Editing a nanobody against a multi-ubiquitin domain-containing protein

The starting design was a 115-residue nanobody set against a multi-ubiquitin domain-containing protein from Actinomycetes, of which the sequence here may be one domain. All structures and binding effects described come from computation, not experiment.

Target: MSRPDGASASRPPRTYKIIVNGQERTVSTEKLSFEEVVSLAFDPVPTGPSVLITVSFRHADQKPAEGTITAGNSVKIKNRTVFSVTATDKS

Starting nanobody: EVQLVESGGGLVQTGDSLRLSCAASGSLTSVLATAWFRQAPGKQRELVARVTAVGTTKYADFAKVRFTISRDTAKQTVYLQMSSLRPEDTAVYYCAVPTLYGDYWGQGTQVTVSS

Structure prediction before any mutation:
């Protein structure tokens, strides 16, 4: 039995369940930037001249599926993509 | 040098609405969040609302019902819609943009709510 999907109300946004520093997060975009991932990991985000932030990922929806990202770059995600975010303050 | 410029403040009556705007004079990079703070005479500056890079919002308790933060990323502009204004909302309202490379602050815009 088929339904005319295009005749109904607007569809809800697609969502992804990912892991950031061991915690599940739900997002509605297929790509996450360095800044977006960092803001999921910390609120507020530690900043300053002595702060170093590192983001690594695994199980992403891209090639390579694992690695690190830097400011201004993004990762294409899927369900169960994992981010590890570290902020080091050497003050 | 990028500067944040607030606008939309002024003198209004209790119960009125105002929309504050904050625009950057140039391109901002590595933006982590955009926020509104306020400072009344004799008080410490306090958070009103914040929206993060991923779009998550946070509101102070006094703002949760009456104020809405939103942003237009194409214009690099953030808004604070204030409704049902009260005399205790009288303050200088500041826009702030924390980035990976430092925080940017506007000069502030005065909001005065008369009874």
């Amino acid at each position: 039995m088929s339904r005319p999907d295009g005749a109904s109300a607007s569809r809800p946004p697609r969502t992804y369940k990912i892991i950031v520093n061991g915690q599940e997060r739900t997002v509605s975009t297929e790509k996450l930037s360095f800044e977006e991932v960092v803001s999921l990991a910390f609120d507020p985000v530690p900043t300053g001249p002595s702060v170093l932030i590192t983001v690594s990922f695994r199980h992403a929806d891209q090639k390579p599926a694992e690695g690190t990202i830097t400011a201004g770059n993004s990762v294409k995600i899927k369900n169960r993509t994992v981010f590890s975010v570290t902020a080091t303050d050497k003050s | 040098e990028v500067q944040l410029v607030e606008s939309g403040g002024g003198l209004v009556q209790t119960g009125d609405s105002l929309r504050l705007s904050c625009a950057a004079s140039g391109s901002l990079t590595s933006v982590l969040a955009t926020a509104w703070f306020r400072q009344a005479p004799g008080k410490q500056r306090e958070l009103v609302a914040r929206v993060t890079a991923v779009g998550t919002t946070k509101y102070a308790d006094f703002a949760k019902v009456r104020f809405t933060i939103s942003r237009d990323t194409a214009k690099q502009t953030v808004y604070l819609q204030m409704s049902s204004l009260r005399p205790e909302d009288t303050a200088v309202y500041y826009c702030a943009v924390p980035t990976l490379y430092g925080d940017y602050w506007g000069q502030g815009t005065q909001v005065t709510v008369s009874s």

Residues are numbered sequentially along each chain, not by an antibody scheme. The nanobody sat against an acidic helix of the target and the loop following it. In CDR1, Ser30 hydrogen-bonded to and packed against target Glu35, while Leu32 lay against target Glu35 and Val45. In CDR2, Arg50 formed a salt bridge with target Asp43, Ala53 rested on target Glu35 and Glu36, and Val54 on target Glu36 and Leu40. From CDR3, Leu100 reached target Phe34 and Glu35. Each variant was made by editing the best nanobody so far, called the parent, and was compared with it.

1. D103G was predicted to be harmful. Asp103, in CDR3, had only grazed target Thr47, and with glycine there the complex could not be modelled reliably. So faint a contact does not explain the loss, though glycine may have loosened the loop. The starting design remained the parent.

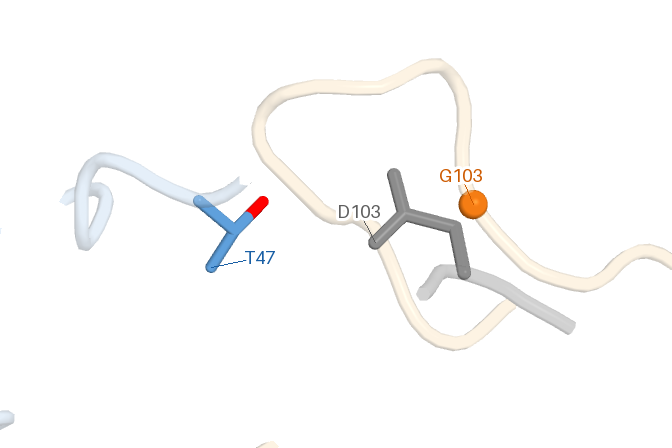
D103G near target Thr47, overlaid on the parent's pose, with the old side chain gray, the new one orange and target residues blue. Only one of the repeated predictions is pictured each time, with dashes for its possible hydrogen bonds; only those that persist from model to model count as bonds in the text.

2. With V54A and T56I, both in CDR2, the modelled interaction became much stronger. Ala54 kept valine's contacts with target Glu36 and Leu40, and its backbone gained a hydrogen bond to target Ser39. Thr56 had made no consistent contact, whereas Ile56 brushed target Leu40. A smaller residue at 54 may have let the backbone approach the helix, but the two contributions could not be separated. Both edits were carried forward.

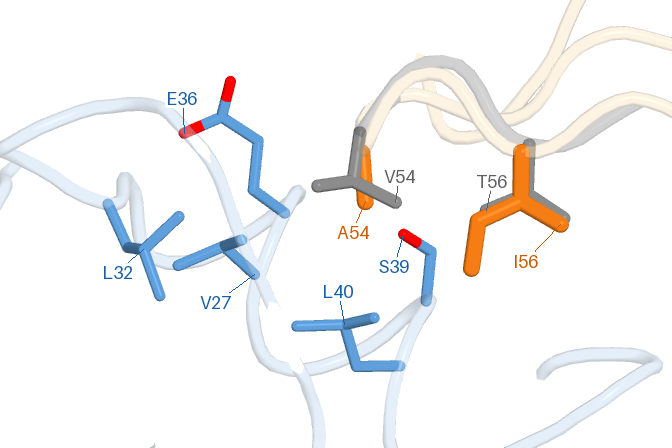
V54A and T56I, with target residues including Glu36, Ser39 and Leu40.

3. Y101W underperformed badly in silico and was dropped. Tyr101 of CDR3 had made only glancing contact with target Ala71, and the tryptophan variant found no dependable binding position. The larger ring may have been hard to accommodate, although that marginal contact offers little evidence.

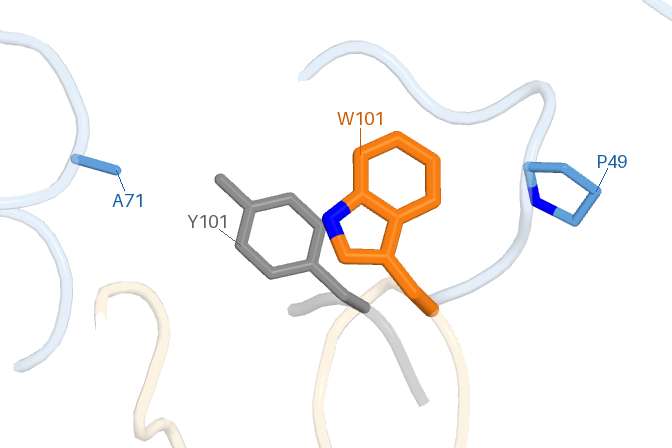
Y101W beside target Pro49 and Ala71.

4. The pair A54I and L100V was computed to be highly unfavorable. In the parent, Ala54 fitted against target Glu36, Ser39 and Leu40, and Leu100 lay on target Phe34. The variant's placement was uncertain. Isoleucine could have crowded the helix, or the shorter valine could have fallen short of the aromatic ring. Neither edit was kept.

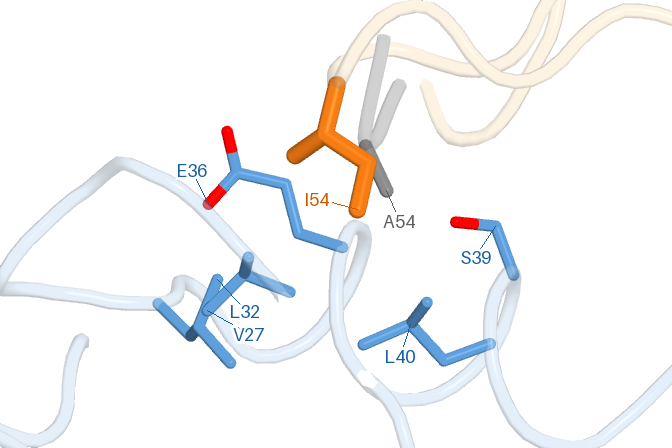
A54I among target residues including Glu36, Ser39 and Leu40.

5. A54L with Y101R was predicted to bind far more weakly, and the parent stood. Leucine added bulk where the Ala54 backbone bonded to target Ser39, and arginine put a charge in place of the ring near target Ala71. No convincing complex emerged. This was consistent with limited room at 54, but the edit at 101 might equally have been responsible.

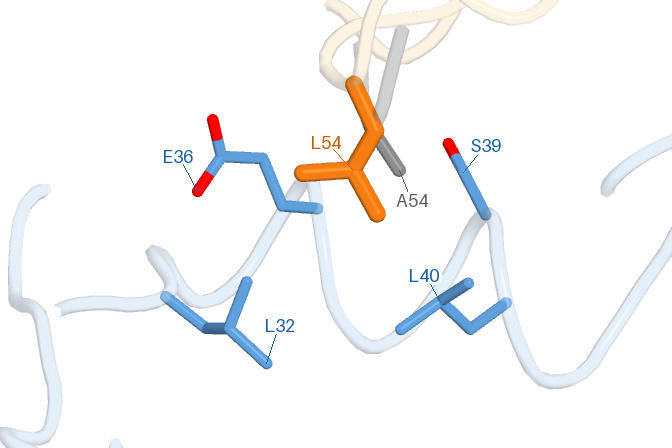
A54L with target Leu32, Glu36, Ser39 and Leu40.

6. A53K weakened the modelled interaction sharply and was discarded. Ala53 of CDR2 had nestled against target Glu35 and Glu36, so a positive charge might seem a natural partner. Yet the lysine variant could not be placed with confidence. Probably the helix lay too close for a long side chain, whatever its charge.

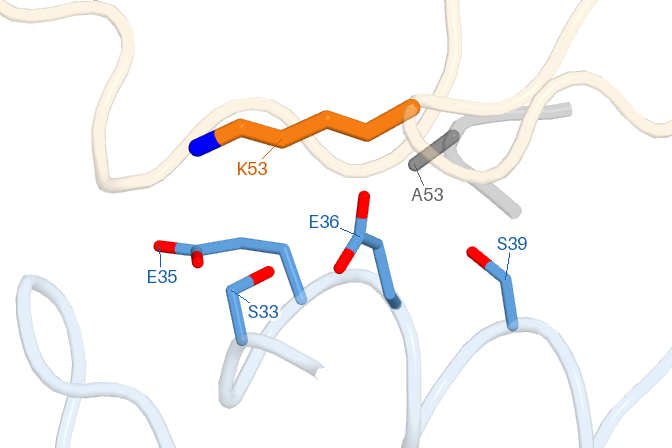
A53K facing target Ser33, Glu35, Glu36 and Ser39.

7. T52D was predicted to be very harmful and was not retained. Thr52, in CDR2, had just reached target Ser39, and aspartate left the binding arrangement unresolved. A plausible cause was the extra negative charge, brought up to a surface already carrying Glu35, Glu36 and Asp43.

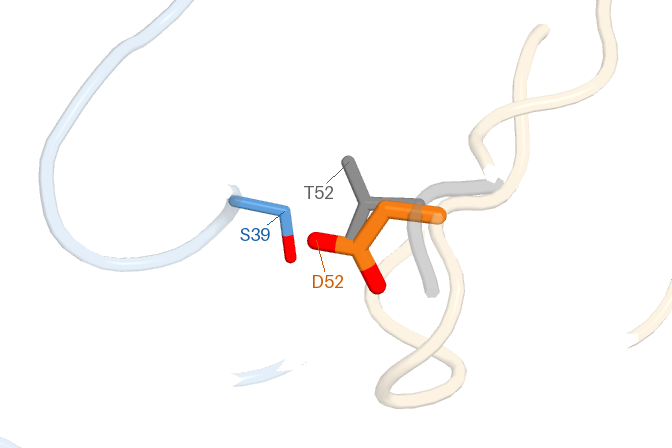
T52D near target Ser39, overlaid on the parent's pose.

8. R50K and T99S together fell far below the parent in silico. Arg50 had supplied the salt bridge to target Asp43, while Thr99 of CDR3 only skimmed target Thr47. Conservative as both edits were, the model gave no reliable complex. Lysine keeps the charge but lacks arginine's reach and its flat, multiply hydrogen-bonding tip, which may have mattered, though T99S could also have contributed. Both were dropped.

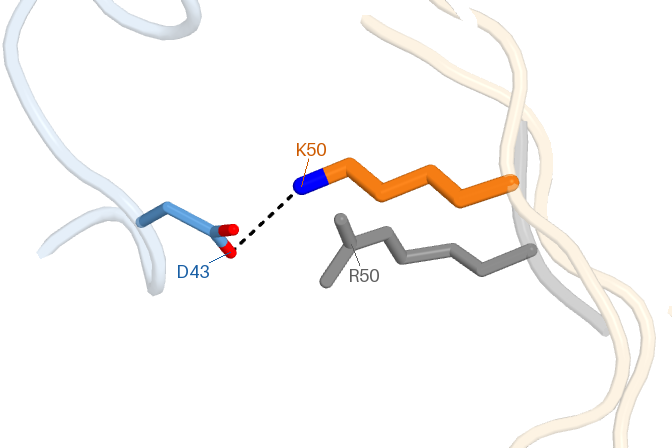
R50K opposite target Asp43.

9. For V31K, the computed effect was strongly unfavorable. Val31, in CDR1, had lain at the fringe of target Glu35, and the lysine variant had no well-defined position on the target. The contacts do not explain this; valine may have helped shape the loop between Ser30 and Leu32. The parent was unchanged.

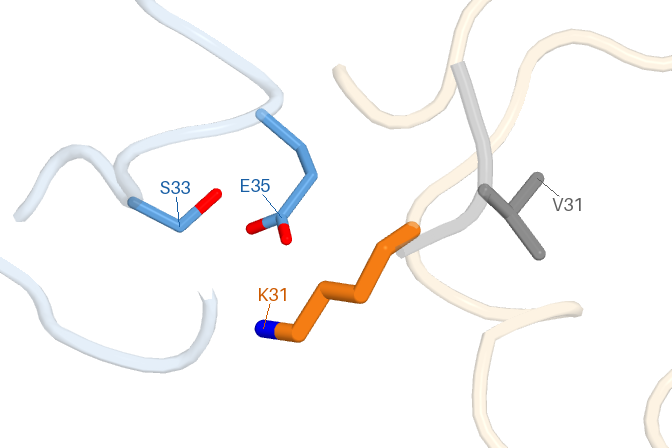
V31K near target Ser33 and Glu35, overlaid on the parent's pose.

10. A53R was predicted to bind much more weakly and was set aside. As with lysine, the close fit of Ala53 against target Glu35 and Glu36 gave way to an uncertain placement. Two long, basic side chains had now each been harmful here on their own, suggesting that fit counted for more than charge pairing.

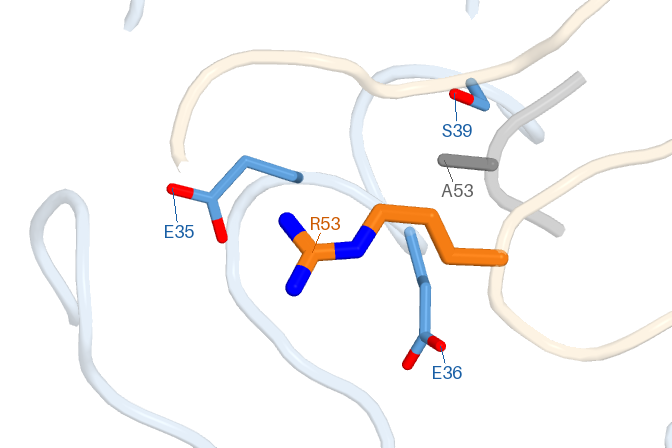
A53R facing target Glu35, Glu36 and Ser39.

11. T52G with P98S outperformed the parent in silico. Gly52 touched target Ser39 as lightly as threonine had, and Ser98 of CDR3 grazed target Thr47, where proline had made no lasting contact. The clearer gains lay elsewhere: nanobody Leu32 met target Val38, and the Ala53 backbone hydrogen-bonded to target Ser39. Either edit could have freed its loop to settle differently. This variant became the parent.

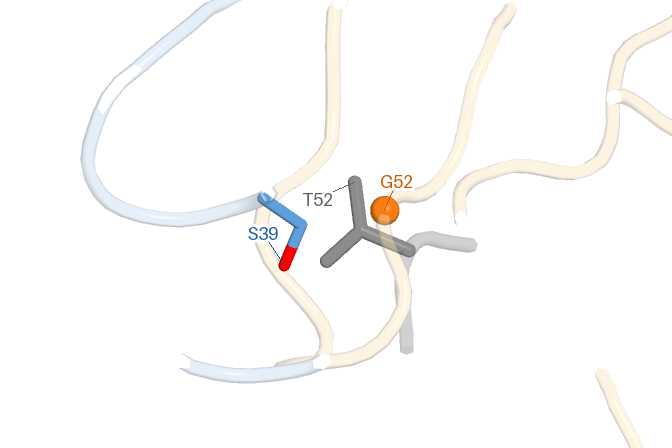
T52G beside target Ser39.

12. S30R and K58L were predicted to be very harmful in combination. Arg30 exchanged serine's hydrogen bond to target Glu35 for a salt bridge, and packed against both that residue and target Ala71. Position 58, in CDR2, stayed in faint contact with target Asp43. The added contacts do not account for the result. Losing lysine's charge near Asp43, or fitting a long arginine at 30, may have been costly. Neither edit was kept.

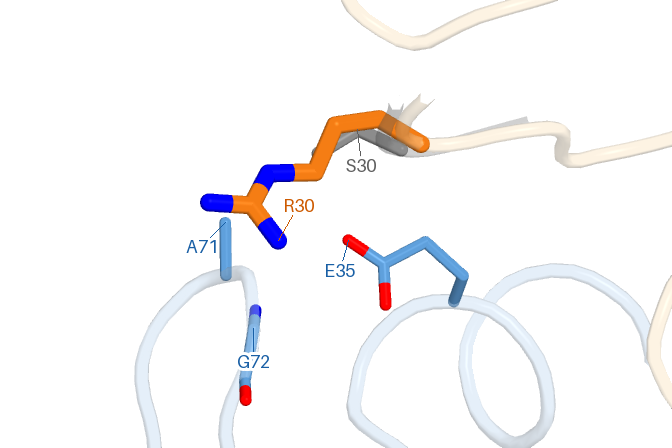
S30R with target Glu35, Ala71 and Gly72.

13. With L32H and Y101R, the modelled interaction grew far weaker, so the parent stood. Nanobody Leu32 had lain against target Glu35, Val38 and Val45, and Tyr101 near target Ala71; the variant could not be positioned reliably. A polar histidine probably suited the two valines poorly. However, Y101R had also been part of variant 5, so histidine could not be singled out.

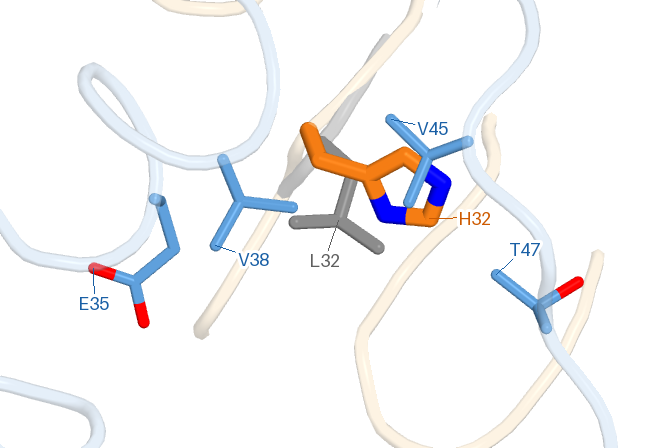
L32H among target Glu35, Val38, Val45 and Thr47, overlaid on the parent's pose.

14. G52N was predicted to be helpful. Where glycine had scarcely met target Ser39, Asn52 packed against it and hydrogen-bonded to its backbone. Ala54 also came to rest on Ser39, although it left target Glu36; the contact of nanobody Leu32 with target Val38 and the Ala53 backbone bond were lost too. The direct bond apparently outweighed these losses. Unlike the similarly shaped aspartate, asparagine is neutral and can donate a hydrogen bond. The edit was carried forward.

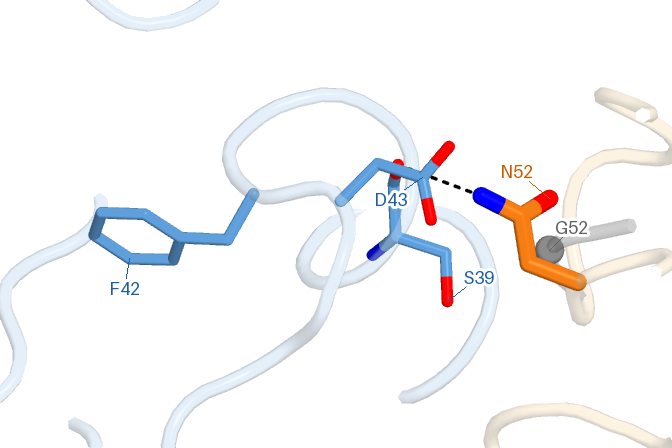
G52N with target Ser39, Phe42 and Asp43.

15. L32I plus N52V was predicted to bind more weakly. Ile32 preserved leucine's contacts with target Glu35 and Val45. Val52 still lay against target Ser39 but could not make the side-chain hydrogen bond. Ala54 traded its packing on Ser39 for a backbone bond to it and renewed contact with target Glu36. The missing asparagine bond was the likelier cause, though it was not isolated. The parent was retained.

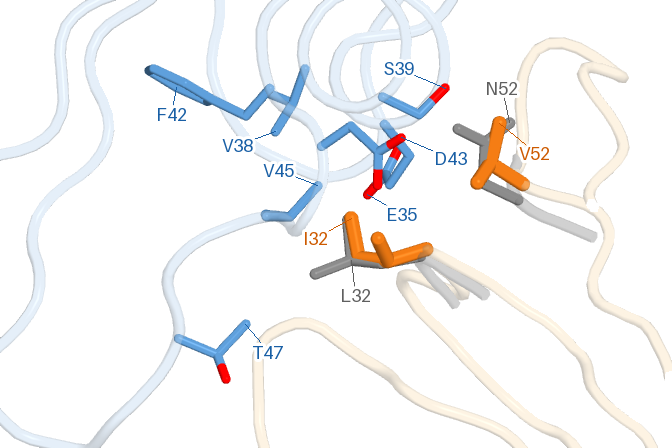
L32I and N52V, with target residues including Glu35, Ser39 and Val45.

16. Combining N52D and A53H was computed to be highly unfavorable, and both edits were dropped. Aspartate replaced the amide that bonded to the backbone of target Ser39, and histidine put a ring where Ala53 met target Glu35 and Glu36. No trustworthy complex was obtained. Negative charge at 52 and bulk at 53 had each appeared costly before, and either could have been so here.

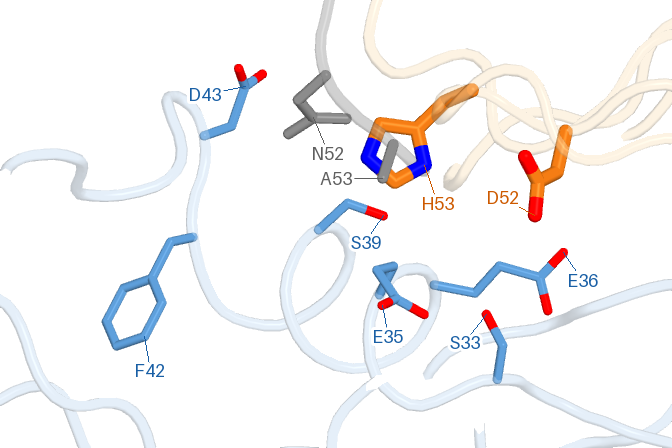
N52D and A53H, with target residues including Glu35, Glu36, Ser39 and Asp43.

17. R50Y with S98Y underperformed by a wide margin in silico. Tyr50 gave up the salt bridge to target Asp43 and bonded instead to the backbone of target Val45. Tyr98 lay against target Thr47, where the parent's serine had no stable contact. Nanobody Leu32 regained target Val38, and Ala53 recovered its backbone bond to target Ser39 but left Glu36. These gains may have been poor compensation for the charge pair, although Tyr98 could also have hurt. Neither edit was adopted.

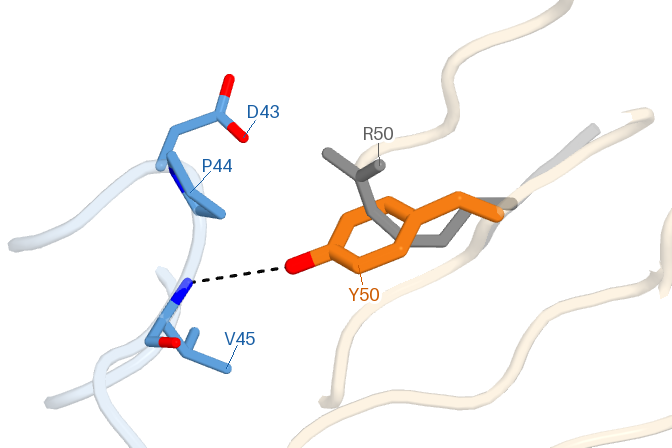
R50Y beside target Asp43, Pro44 and Val45.

18. A53V was predicted to be harmless, with no clear benefit. Val53 rested on target Glu35 and Glu36 just as alanine had, and Leu100 picked up a contact with target Glu35. The site thus seemed to have room for a compact branched side chain, though not for long ones. The parent kept its alanine.

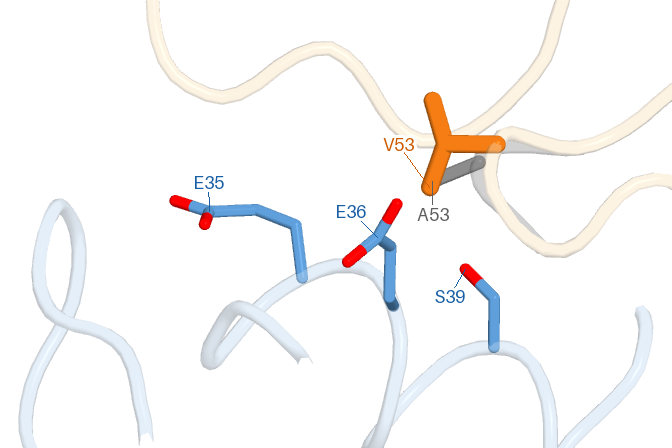
A53V facing target Glu35, Glu36 and Ser39.

19. R50H made the modelled interaction weaker. The salt bridge to target Asp43 dwindled to a slight touch from histidine, which is shorter and mostly uncharged at neutral pH. Because this edit stood alone, it gave the clearest evidence for arginine's value at 50, and arginine was retained.

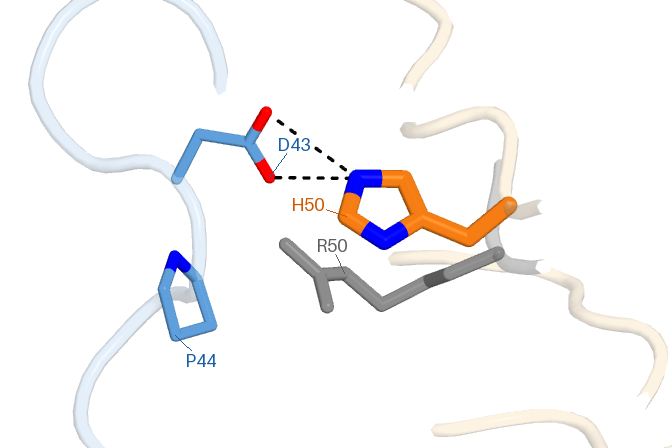
R50H near target Asp43 and Pro44.

The best design overall was variant 14, which differed from the start by T52N (by way of glycine), V54A, T56I and P98S. It was predicted to bind far more tightly than the starting nanobody, and its interface was modelled with confidence.

Final nanobody: EVQLVESGGGLVQTGDSLRLSCAASGSLTSVLATAWFRQAPGKQRELVARVNAAGITKYADFAKVRFTISRDTAKQTVYLQMSSLRPEDTAVYYCAVSTLYGDYWGQGTQVTVSS

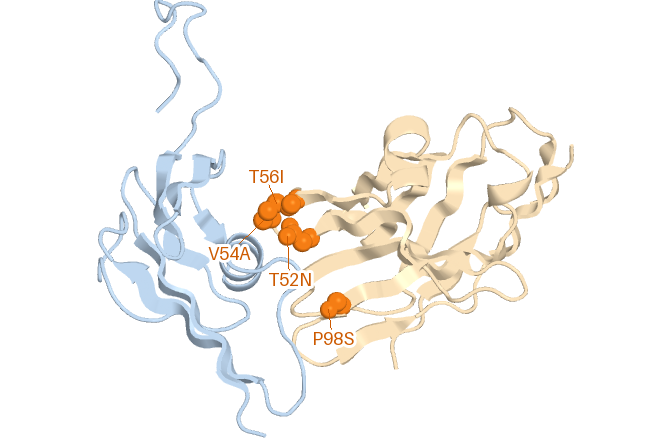
The final complex, with the target pale blue, the nanobody pale orange and the side chains that differ from the start as orange spheres.

For this target, the predictions favored a close fit of CDR2 against the helix, supported by specific polar contacts. Nanobody position 50 did best with arginine, paired with target Asp43, and position 52 with asparagine, whose neutral amide bonded to the backbone of target Ser39. Small side chains suited the next two positions: alanine or valine at 53, against target Glu35 and Glu36, and alanine at 54, against target Ser39 and Leu40. Ser30 bonded to target Glu35, while Leu32 and Leu100 offered nonpolar surfaces to target Val45 and Phe34, though these three were only ever changed alongside other residues. Ile56 and Ser98 arrived in favorable pairs, and their own worth remained unknown.

The predictions disfavored negative charge at 52, long side chains at 53, every replacement tried for Arg50 and, less certainly, bulk at 54. Val31, Tyr101 and Asp103 were best left alone despite their slight contacts. Although the site is acidic, no variant that introduced a new lysine or arginine improved predicted binding.